The surface this binder covers is built from short stretches of helix and the loops that join them, with hydrophobic side chains and prolines lying among polar and charged groups. It belongs to a halobacterial output domain-containing protein from an unclassified Halorubrum, and our sequence may be just one domain of that protein.

Here is the target: MTGSPDASERYDWDEVSPSVAVIETVASIDERSVTALPPLSRSVDPDALDELVRSGATTTAPTTAIDRIVVSFRYARYEVVVTGSGTVTVDEARA

And here is our starting binder, a nanobody of 112 residues: EVQLVESGGGLVQAGGSLRLSCVASGISSHLYFMAWYRQPPGNERDWVATILFGEIEYADSVKGRFTVSRDNAKNTLYLQMNSLEPEDTATYYCWDRLRAIWGQGTLVTVSS

Backbone model:
């Protein structure tokens, strides 16, 4: 997390689901062969991810950083971090 | 759990048109990362089109004749097929790329 990620994008969870945002961010660095990417469900339940991340986004006022939702998981060869505040970061996974 | 049901297939003459529907059922269903495939008789499934969010890509063989659209209020993905040719004869499937779920397919037969 302290180094530069391979991709970092900001989304509005009222306009796009976190699960779709993950795919879009990964596709931006994988030269966008979207038909070659594996289904997200192999890595994380897409509906559960959406519900969890969006619950953090409905907080009406800023709170301490520990109150924000952060979800991380591996997807294909990538490590993905999704936040309730709207950020998706993607790094190639280390061996 | 998301389930996908295609409809709208049938028999049509060459040059004709059909509109296929793929209705998703399930709790948080949003048809943002979907694809249409088709399986000609005796062959493997061939890619037809992919939609990611608002971007749509088509196979060269259908570009200009087929149009994908989405109605989020109805959780329905559409495939409008115009200028149909006998080579378009196939079972058409929608595929949810987030969840790895296929529909049951709908048969399209184009007669000359």
């Amino acid at each position: 997390m302290t180094g530069s990620p391979d991709a970092s994008e900001r989304y509005d969870w009222d306009e796009v689901s976190p699960s779709v945002a993950v795919i879009e961010t990964v596709a931006s660095i994988d030269e966008r062969s979207v038909t070659a990417l594996p289904p997200l469900s192999r890595s994380v339940d897409p509906d559960a991810l959406d519900e969890l991340v969006r619950s953090g986004a409905t907080t009406t006022a800023p709170t301490t950083a520990i109150d924000r939702i952060v979800v991380s998981f591996r997807y294909a060869r990538y490590e993905v971090v999704v936040t309730g505040s709207g950020t998706v970061t993607v790094d190639e996974a280390r061996a | 759990e998301v389930q996908l049901v295609e409809s709208g297939g049938g028999l049509v003459q060459a040059g004709g048109s059909l509109r296929l529907s793929c209705v998703a059922s399930g709790i948080s269903s949003h048809l943002y990362f979907m694809a249409w495939y088709r399986q000609p008789p005796g062959n493997e499934r061939d890619w037809v089109a992919t939609i990611l969010f608002g971007e749509i890509e088509y196979a060269d063989s259908v570009k200009g004749r087929f149009t994908v659209s989405r109605d989020n209020a109805k959780n329905t993905l559409y495939l409008q097929m115009n200028s149909l040719e006998p080579e378009d004869t196939a079972t058409y499937y929608c595929w949810d790329r987030l969840r790895a779920i296929w529909g049951q397919g709908t048969l399209v037969t184009v007669s000359s």

We number residues sequentially along each chain, without an antibody numbering scheme. Every structure and outcome here is a computed prediction, untested by experiment. We compare each variant with the template, meaning the best design so far. Our first template is the starting nanobody, which cannot be placed on the target with confidence.

## Leu52Ser

We begin in the binder's CDR2 with Leu52Ser, and predicted affinity is lower. The mutation replaces a branched hydrocarbon with a small hydroxyl-bearing side chain. Giving up hydrophobic surface may be the cost, but neither design has a reliable placement, so we cannot point to a lost contact. We keep leucine.

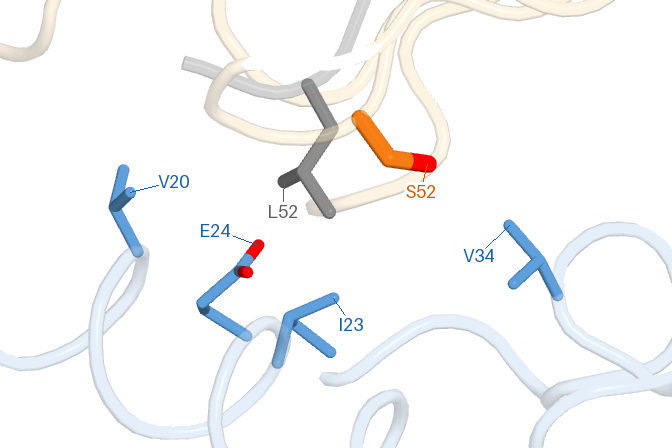
Leu52Ser near target Val20, Ile23, Glu24 and Val34, with the old side chain in gray, the new one in orange and target residues in blue. The close-ups each come from a single predicted structure, whose polar contacts are dashed; a bond that most other predictions lack is treated as absent in the text.

## Leu98Trp

Now to CDR3, where Leu98Trp lowers predicted affinity. Both residues are hydrophobic, but tryptophan's fused rings need much more room. The binder's position is uncertain before and after, so crowding is only a guess. The template stays as it is.

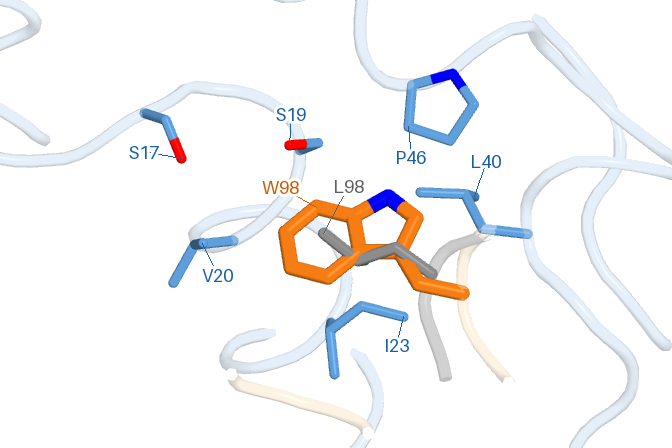
Leu98Trp with target Ser17, Ser19, Val20, Ile23, Leu40 and Pro46.

## Ala100Trp

Further along CDR3 we try Ala100Trp, and the predicted affinity falls. Here a lone methyl group becomes the largest side chain available. That bulk may be hard to accommodate, though we have no dependable contacts to check the idea against. Alanine stays.

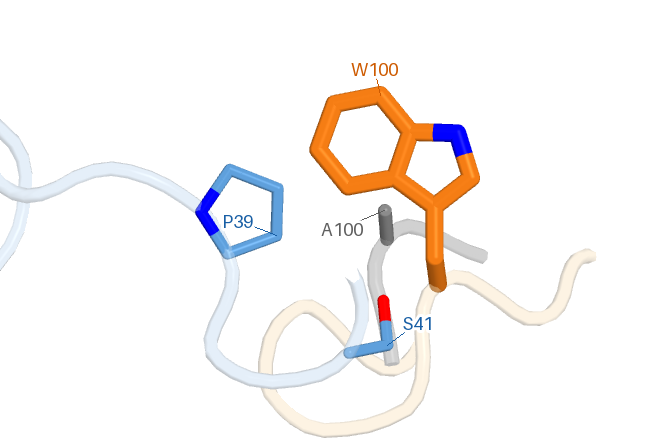
Ala100Trp beside target Pro39 and Ser41.

## Ser28Thr

Ser28Thr, in CDR1, leaves predicted affinity about the same. This is a conservative mutation, keeping the hydroxyl and adding a methyl group. The binder is still not clearly docked, and with nothing gained we hold on to serine.

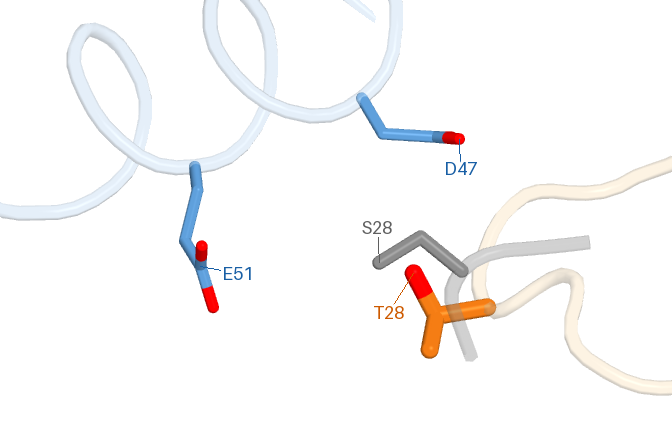
Ser28Thr with target Asp47 and Glu51.

## Leu52Arg

Back in CDR2, Leu52Arg gives a lower predicted affinity. The target is rich in acidic residues, so a positive charge might seem attractive, but a salt bridge needs a partner in the right place. No trustworthy arrangement emerges, and arginine, like serine, fails to displace the leucine.

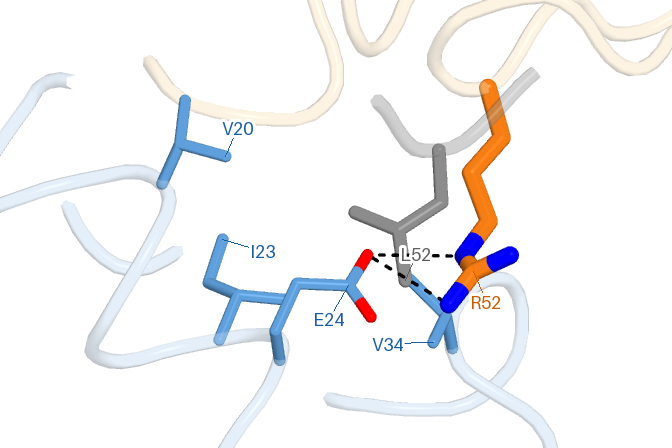
Leu52Arg among target Val20, Ile23, Glu24 and Val34.

## Arg97Met

With Arg97Met, in CDR3, predicted affinity goes down. Methionine keeps a long, flexible side chain while giving up arginine's charge and hydrogen bond donors. The complex remains unresolved, so all we learn is that removing the charge is not enough to help. We discard the variant.

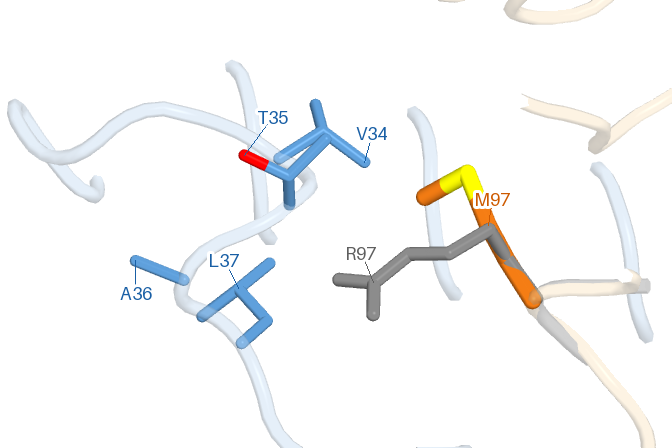
Arg97Met alongside target Val34, Thr35, Ala36 and Leu37.

## Leu98Pro

Next door, Leu98Pro comes out lower in predicted affinity. Proline shortens the side chain, restricts the backbone and removes the amide hydrogen that could donate a hydrogen bond. Any of these could matter, and without a settled structure we cannot separate them. Leucine remains.

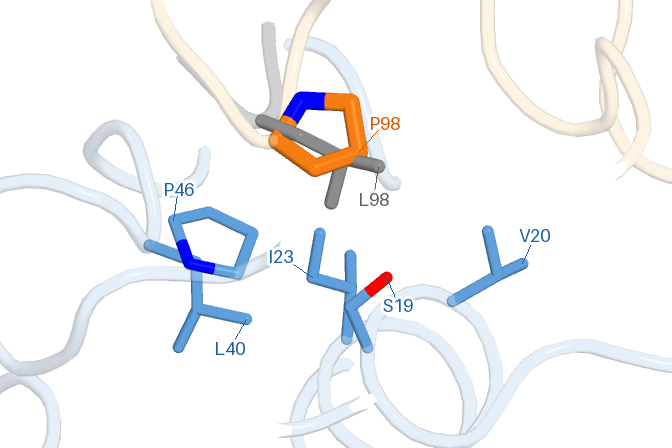
Leu98Pro with target Ser19, Val20, Ile23, Leu40 and Pro46.

## Tyr32Met

Predicted affinity is lower when we make Tyr32Met in CDR1. A flat aromatic ring and its hydroxyl give way to a flexible chain. The ring might support the loop or meet the target, but the docking is too uncertain to tell. We retain tyrosine.

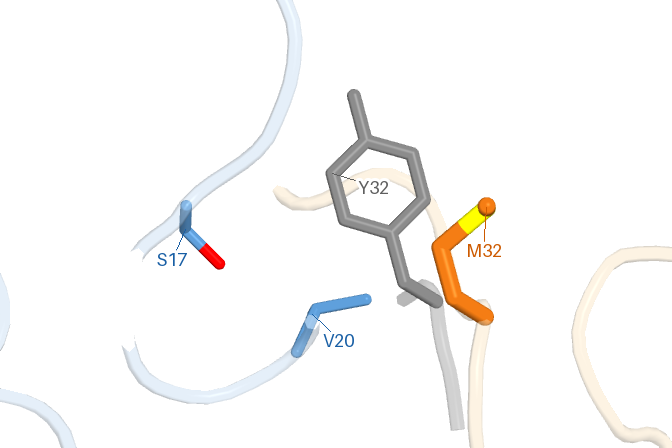
Tyr32Met near target Ser17 and Val20.

## Arg99Pro

The CDR3 mutation Arg99Pro also reduces predicted affinity. It removes a positive charge and constrains the loop's backbone in the same stroke. We have no firm picture of either complex, so the cause stays open, and the template is unchanged.

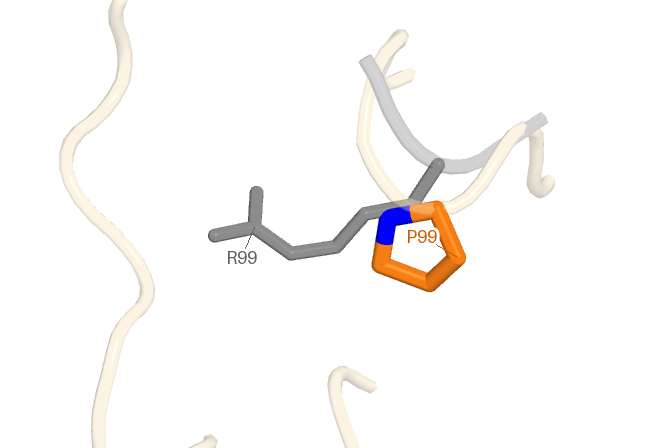
Arg99Pro, with the old binder overlaid on the new pose and no target residue near enough to draw.

## Ser28Ile

Returning to CDR1, Ser28Ile makes no real difference to predicted affinity. Isoleucine drops the hydroxyl and adds hydrophobic bulk, and the binder's placement stays doubtful. Since threonine was neutral too, this position appears to matter little in the starting design. Serine stays.

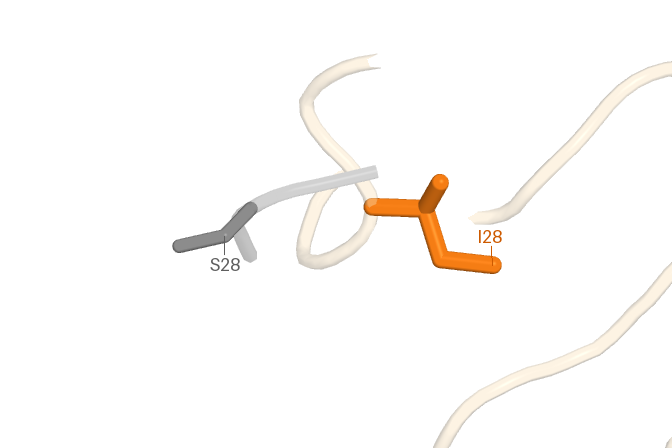
Ser28Ile, with the old binder superimposed on the new pose and no target residue within drawing range.

## Arg97Trp

For Arg97Trp, predicted affinity is essentially unchanged. Tryptophan offers a broad ring and an NH donor, and it avoids the penalty we saw with methionine. It brings no convincing binding mode, however, so we cannot say why, and we do not carry it forward.

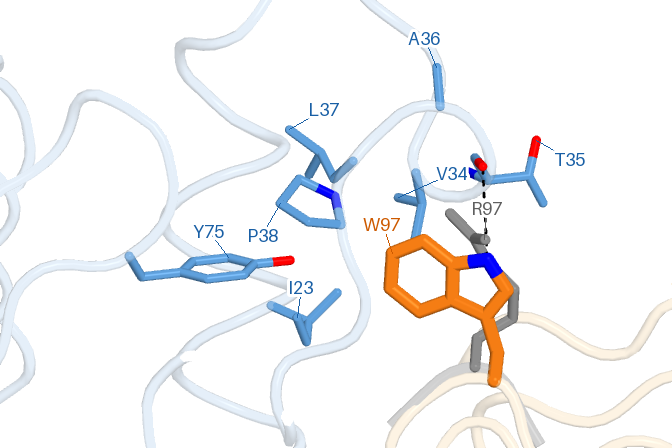
Arg97Trp with target Ile23, Val34, Thr35, Ala36, Leu37, Pro38 and Tyr75.

## Ala100His

Ala100His takes predicted affinity lower. Histidine is smaller and more polar than tryptophan, yet both lose to alanine here. Perhaps a ring is awkward at this point in CDR3, although again there are no reliable contacts to consult. We set the variant aside.

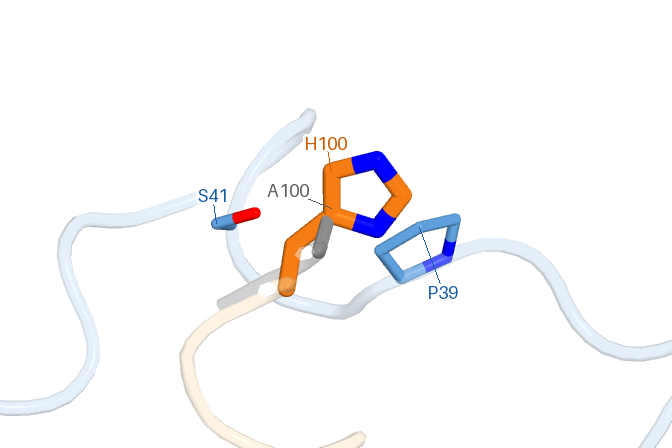
Ala100His next to target Pro39 and Ser41.

## Arg97His

Now we make Arg97His, and predicted affinity is higher. With arginine, the binder had no settled position; with histidine, we finally have an interface we can read. His97 rests against target Thr35 and forms a hydrogen bond to the backbone of target Leu37.

Why might histidine suit this spot? Its compact ring can lie against a surface while presenting a polar nitrogen to the backbone beside it. Methionine lacks such a group, and arginine and tryptophan may hold theirs at the wrong distance or angle. This variant becomes our template.

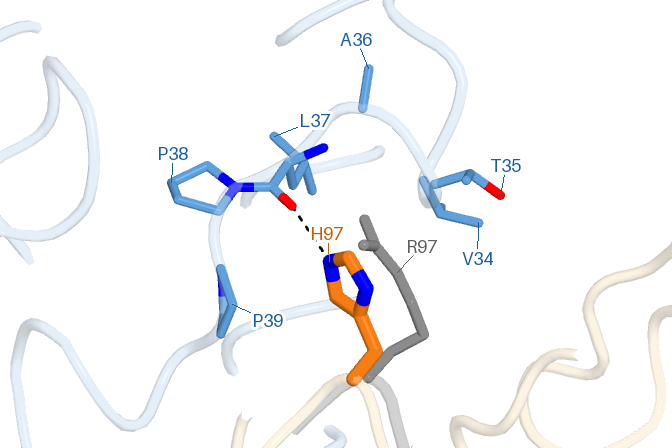
Arg97His with target Val34, Thr35, Ala36, Leu37, Pro38 and Pro39.

## Leu98Phe

On the new template, Leu98Phe yields about the same predicted affinity. The binder's leucine nestles against target Ile23, Leu40 and Pro46, and its backbone hydrogen bonds with target Leu40 and Ser41. Phenylalanine preserves all of that and also reaches target Ser19 and Val20. Elsewhere, binder Phe53 picks up Val20, while the backbone of binder Arg99 loses a hydrogen bond to Ser41.

The gains and the loss may simply cancel. Looking back, this site plausibly wants a moderately large hydrophobic residue with a free backbone NH, which would fit the poorer showing of tryptophan and proline. We stay with leucine.

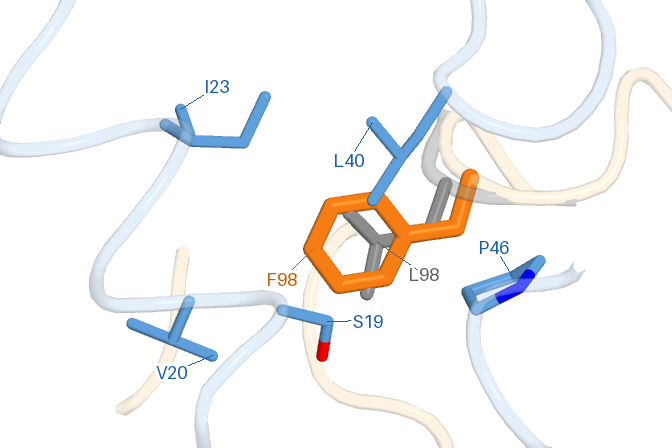
Leu98Phe among target Ser19, Val20, Ile23, Leu40 and Pro46.

## Phe33Arg

In CDR1, Phe33Arg sends predicted affinity far lower. The template's phenylalanine lies against target Ile23 and Val34, both purely hydrocarbon side chains. With arginine there, the binder can no longer be placed reliably. The likely explanation is that we have removed hydrophobic packing and put a charge where those neighbors cannot compensate it. Phenylalanine stays.

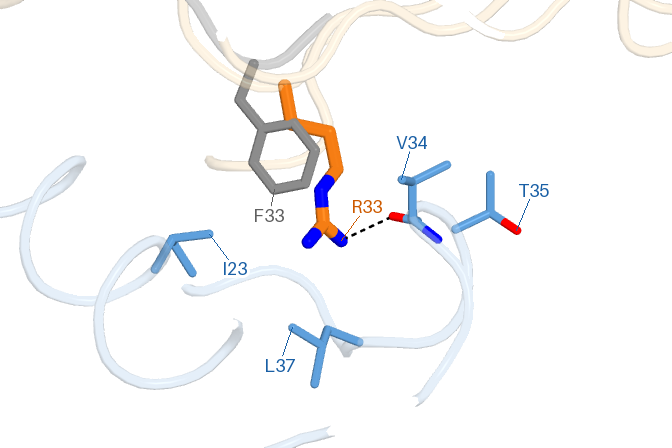
Phe33Arg with target Ile23, Val34, Thr35 and Leu37.

## Ala100Tyr

With Ala100Tyr, predicted affinity is much lower. The binder's alanine touches target Pro39, and once tyrosine takes its place, the whole binding mode becomes uncertain. Aromatic rings often stack well on proline, but tryptophan, histidine and tyrosine have now all lost ground here. We can infer that there is little room for a ring, and we keep the template.

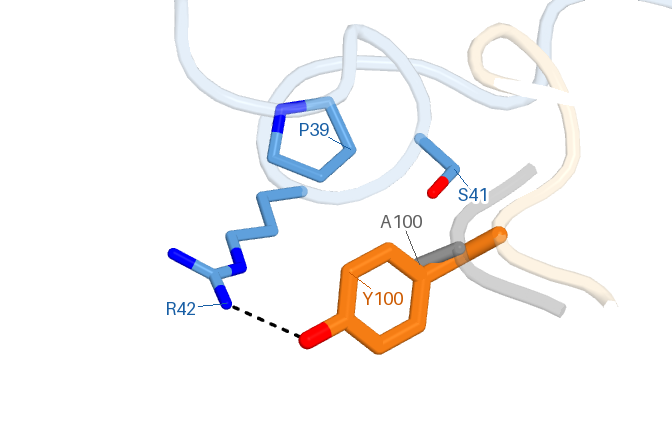
Ala100Tyr near target Pro39, Ser41 and Arg42.

## Leu52Glu

Leu52Glu leaves predicted affinity roughly level. The binder's leucine contacts target Ile23 and Val34. Glutamate gives up Ile23, sits against target Ser33 and Val34, and hydrogen bonds to the Val34 backbone. The binder also shifts, so that its Phe33 reaches target Val20 and its His97 both touches Val34 and hydrogen bonds to that residue's backbone.

These new interactions may offset the lost hydrophobic contact. So a polar residue can be tolerated here, although serine and arginine were unfavorable on the earlier template. With no net gain, leucine remains.

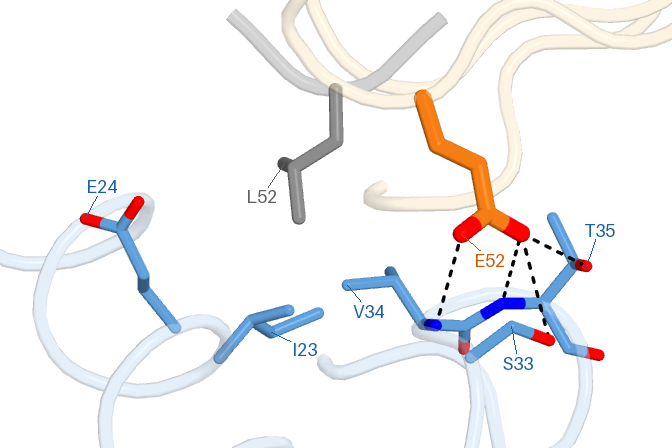
Leu52Glu with target Ile23, Glu24, Ser33, Val34 and Thr35.

## Ala100Asp

In CDR3 we try Ala100Asp, and predicted affinity is far higher. Aspartate keeps the contact that alanine made with target Pro39 and adds a salt bridge to target Arg42. Over in CDR2, binder Phe53 now meets target Glu24, and binder Glu57 gains a hydrogen bond to target Ser33.

Aspartate seems short enough to fit where the rings did poorly, and it carries the charge that complements Arg42. Notice that a largely acidic target can still reward an acidic residue, because the local partner is what counts. The CDR2 contacts may share in the gain. We adopt this variant as the template.

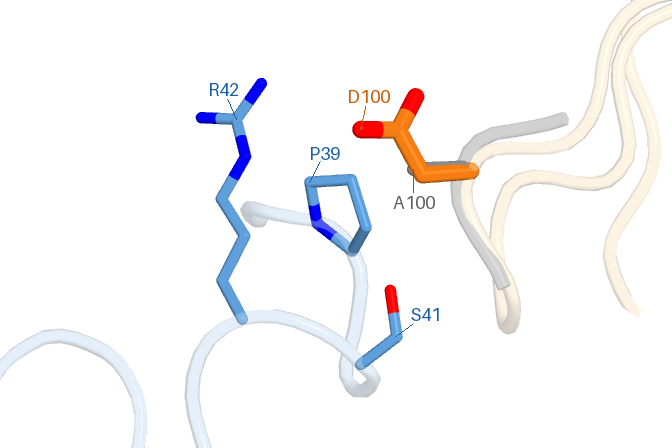
Ala100Asp with target Pro39, Ser41 and Arg42.

## Phe33Leu

The mutation Phe33Leu results in lower predicted affinity. Leucine touches the same target residues as phenylalanine, Ile23 and Val34, so the contact partners alone do not explain the drop. Presumably the broad ring covers them more fully. Taken with the arginine variant, this suggests that both hydrophobicity and shape matter here, and we keep phenylalanine.

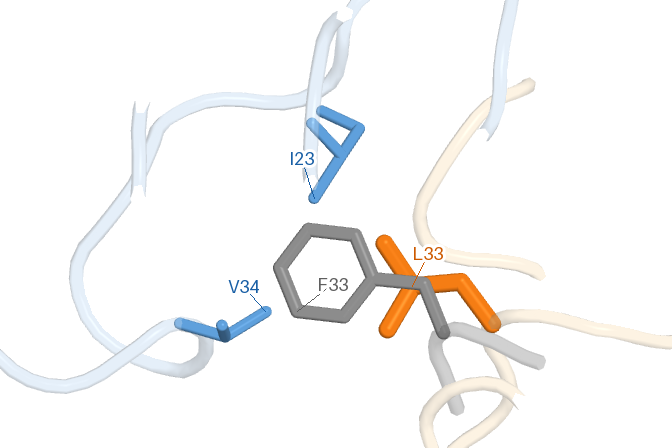
Phe33Leu against target Ile23 and Val34.

## What this target wants

Our best design carries Arg97His and Ala100Asp. Its predicted affinity is far higher than that of the starting nanobody, and confidence in its modelled interface is moderate.

Here is its sequence: EVQLVESGGGLVQAGGSLRLSCVASGISSHLYFMAWYRQPPGNERDWVATILFGEIEYADSVKGRFTVSRDNAKNTLYLQMNSLEPEDTATYYCWDHLRDIWGQGTLVTVSS

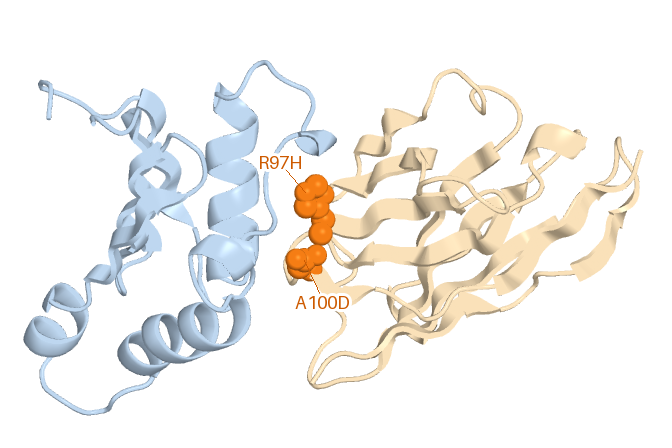
The whole final complex, with the target in pale blue, the binder in pale orange and the side chains that differ from the start as orange spheres.

The predictions favor a CDR3 that follows the target from Thr35 to Arg42. At binder position 97 they favor histidine, whose compact polar ring meets target Thr35 and Pro39 and bonds to the Leu37 backbone. Position 98 suits leucine or phenylalanine, covering target Ile23, Leu40 and Pro46 while pairing its backbone with Leu40 and Ser41. Binder Arg99 forms a salt bridge with target Asp47 in the final model, and position 100 does best with a short acidic side chain facing target Arg42.

Beside that loop, the predictions favor hydrophobic cover for target Ile23 and Val34, from an aromatic ring at binder position 33 and leucine at 52, where glutamate does about as well. Binder Tyr32, which lies against target Val20, is preferred to methionine. The binder's Trp47, Thr50, Phe53, Glu57 and Trp95 complete the interface, though no variant tests them.

What the predictions advise against is a positive charge or a smaller side chain at binder position 33, rings at 100, proline at 98 or 99, tryptophan at 98, methionine at 97, and serine or arginine at 52. Many of those comparisons come from designs with uncertain placement, so the firmest guidance is to keep Phe33 on the hydrophobic patch, His97 against the target's backbone and Asp100 beside its arginine.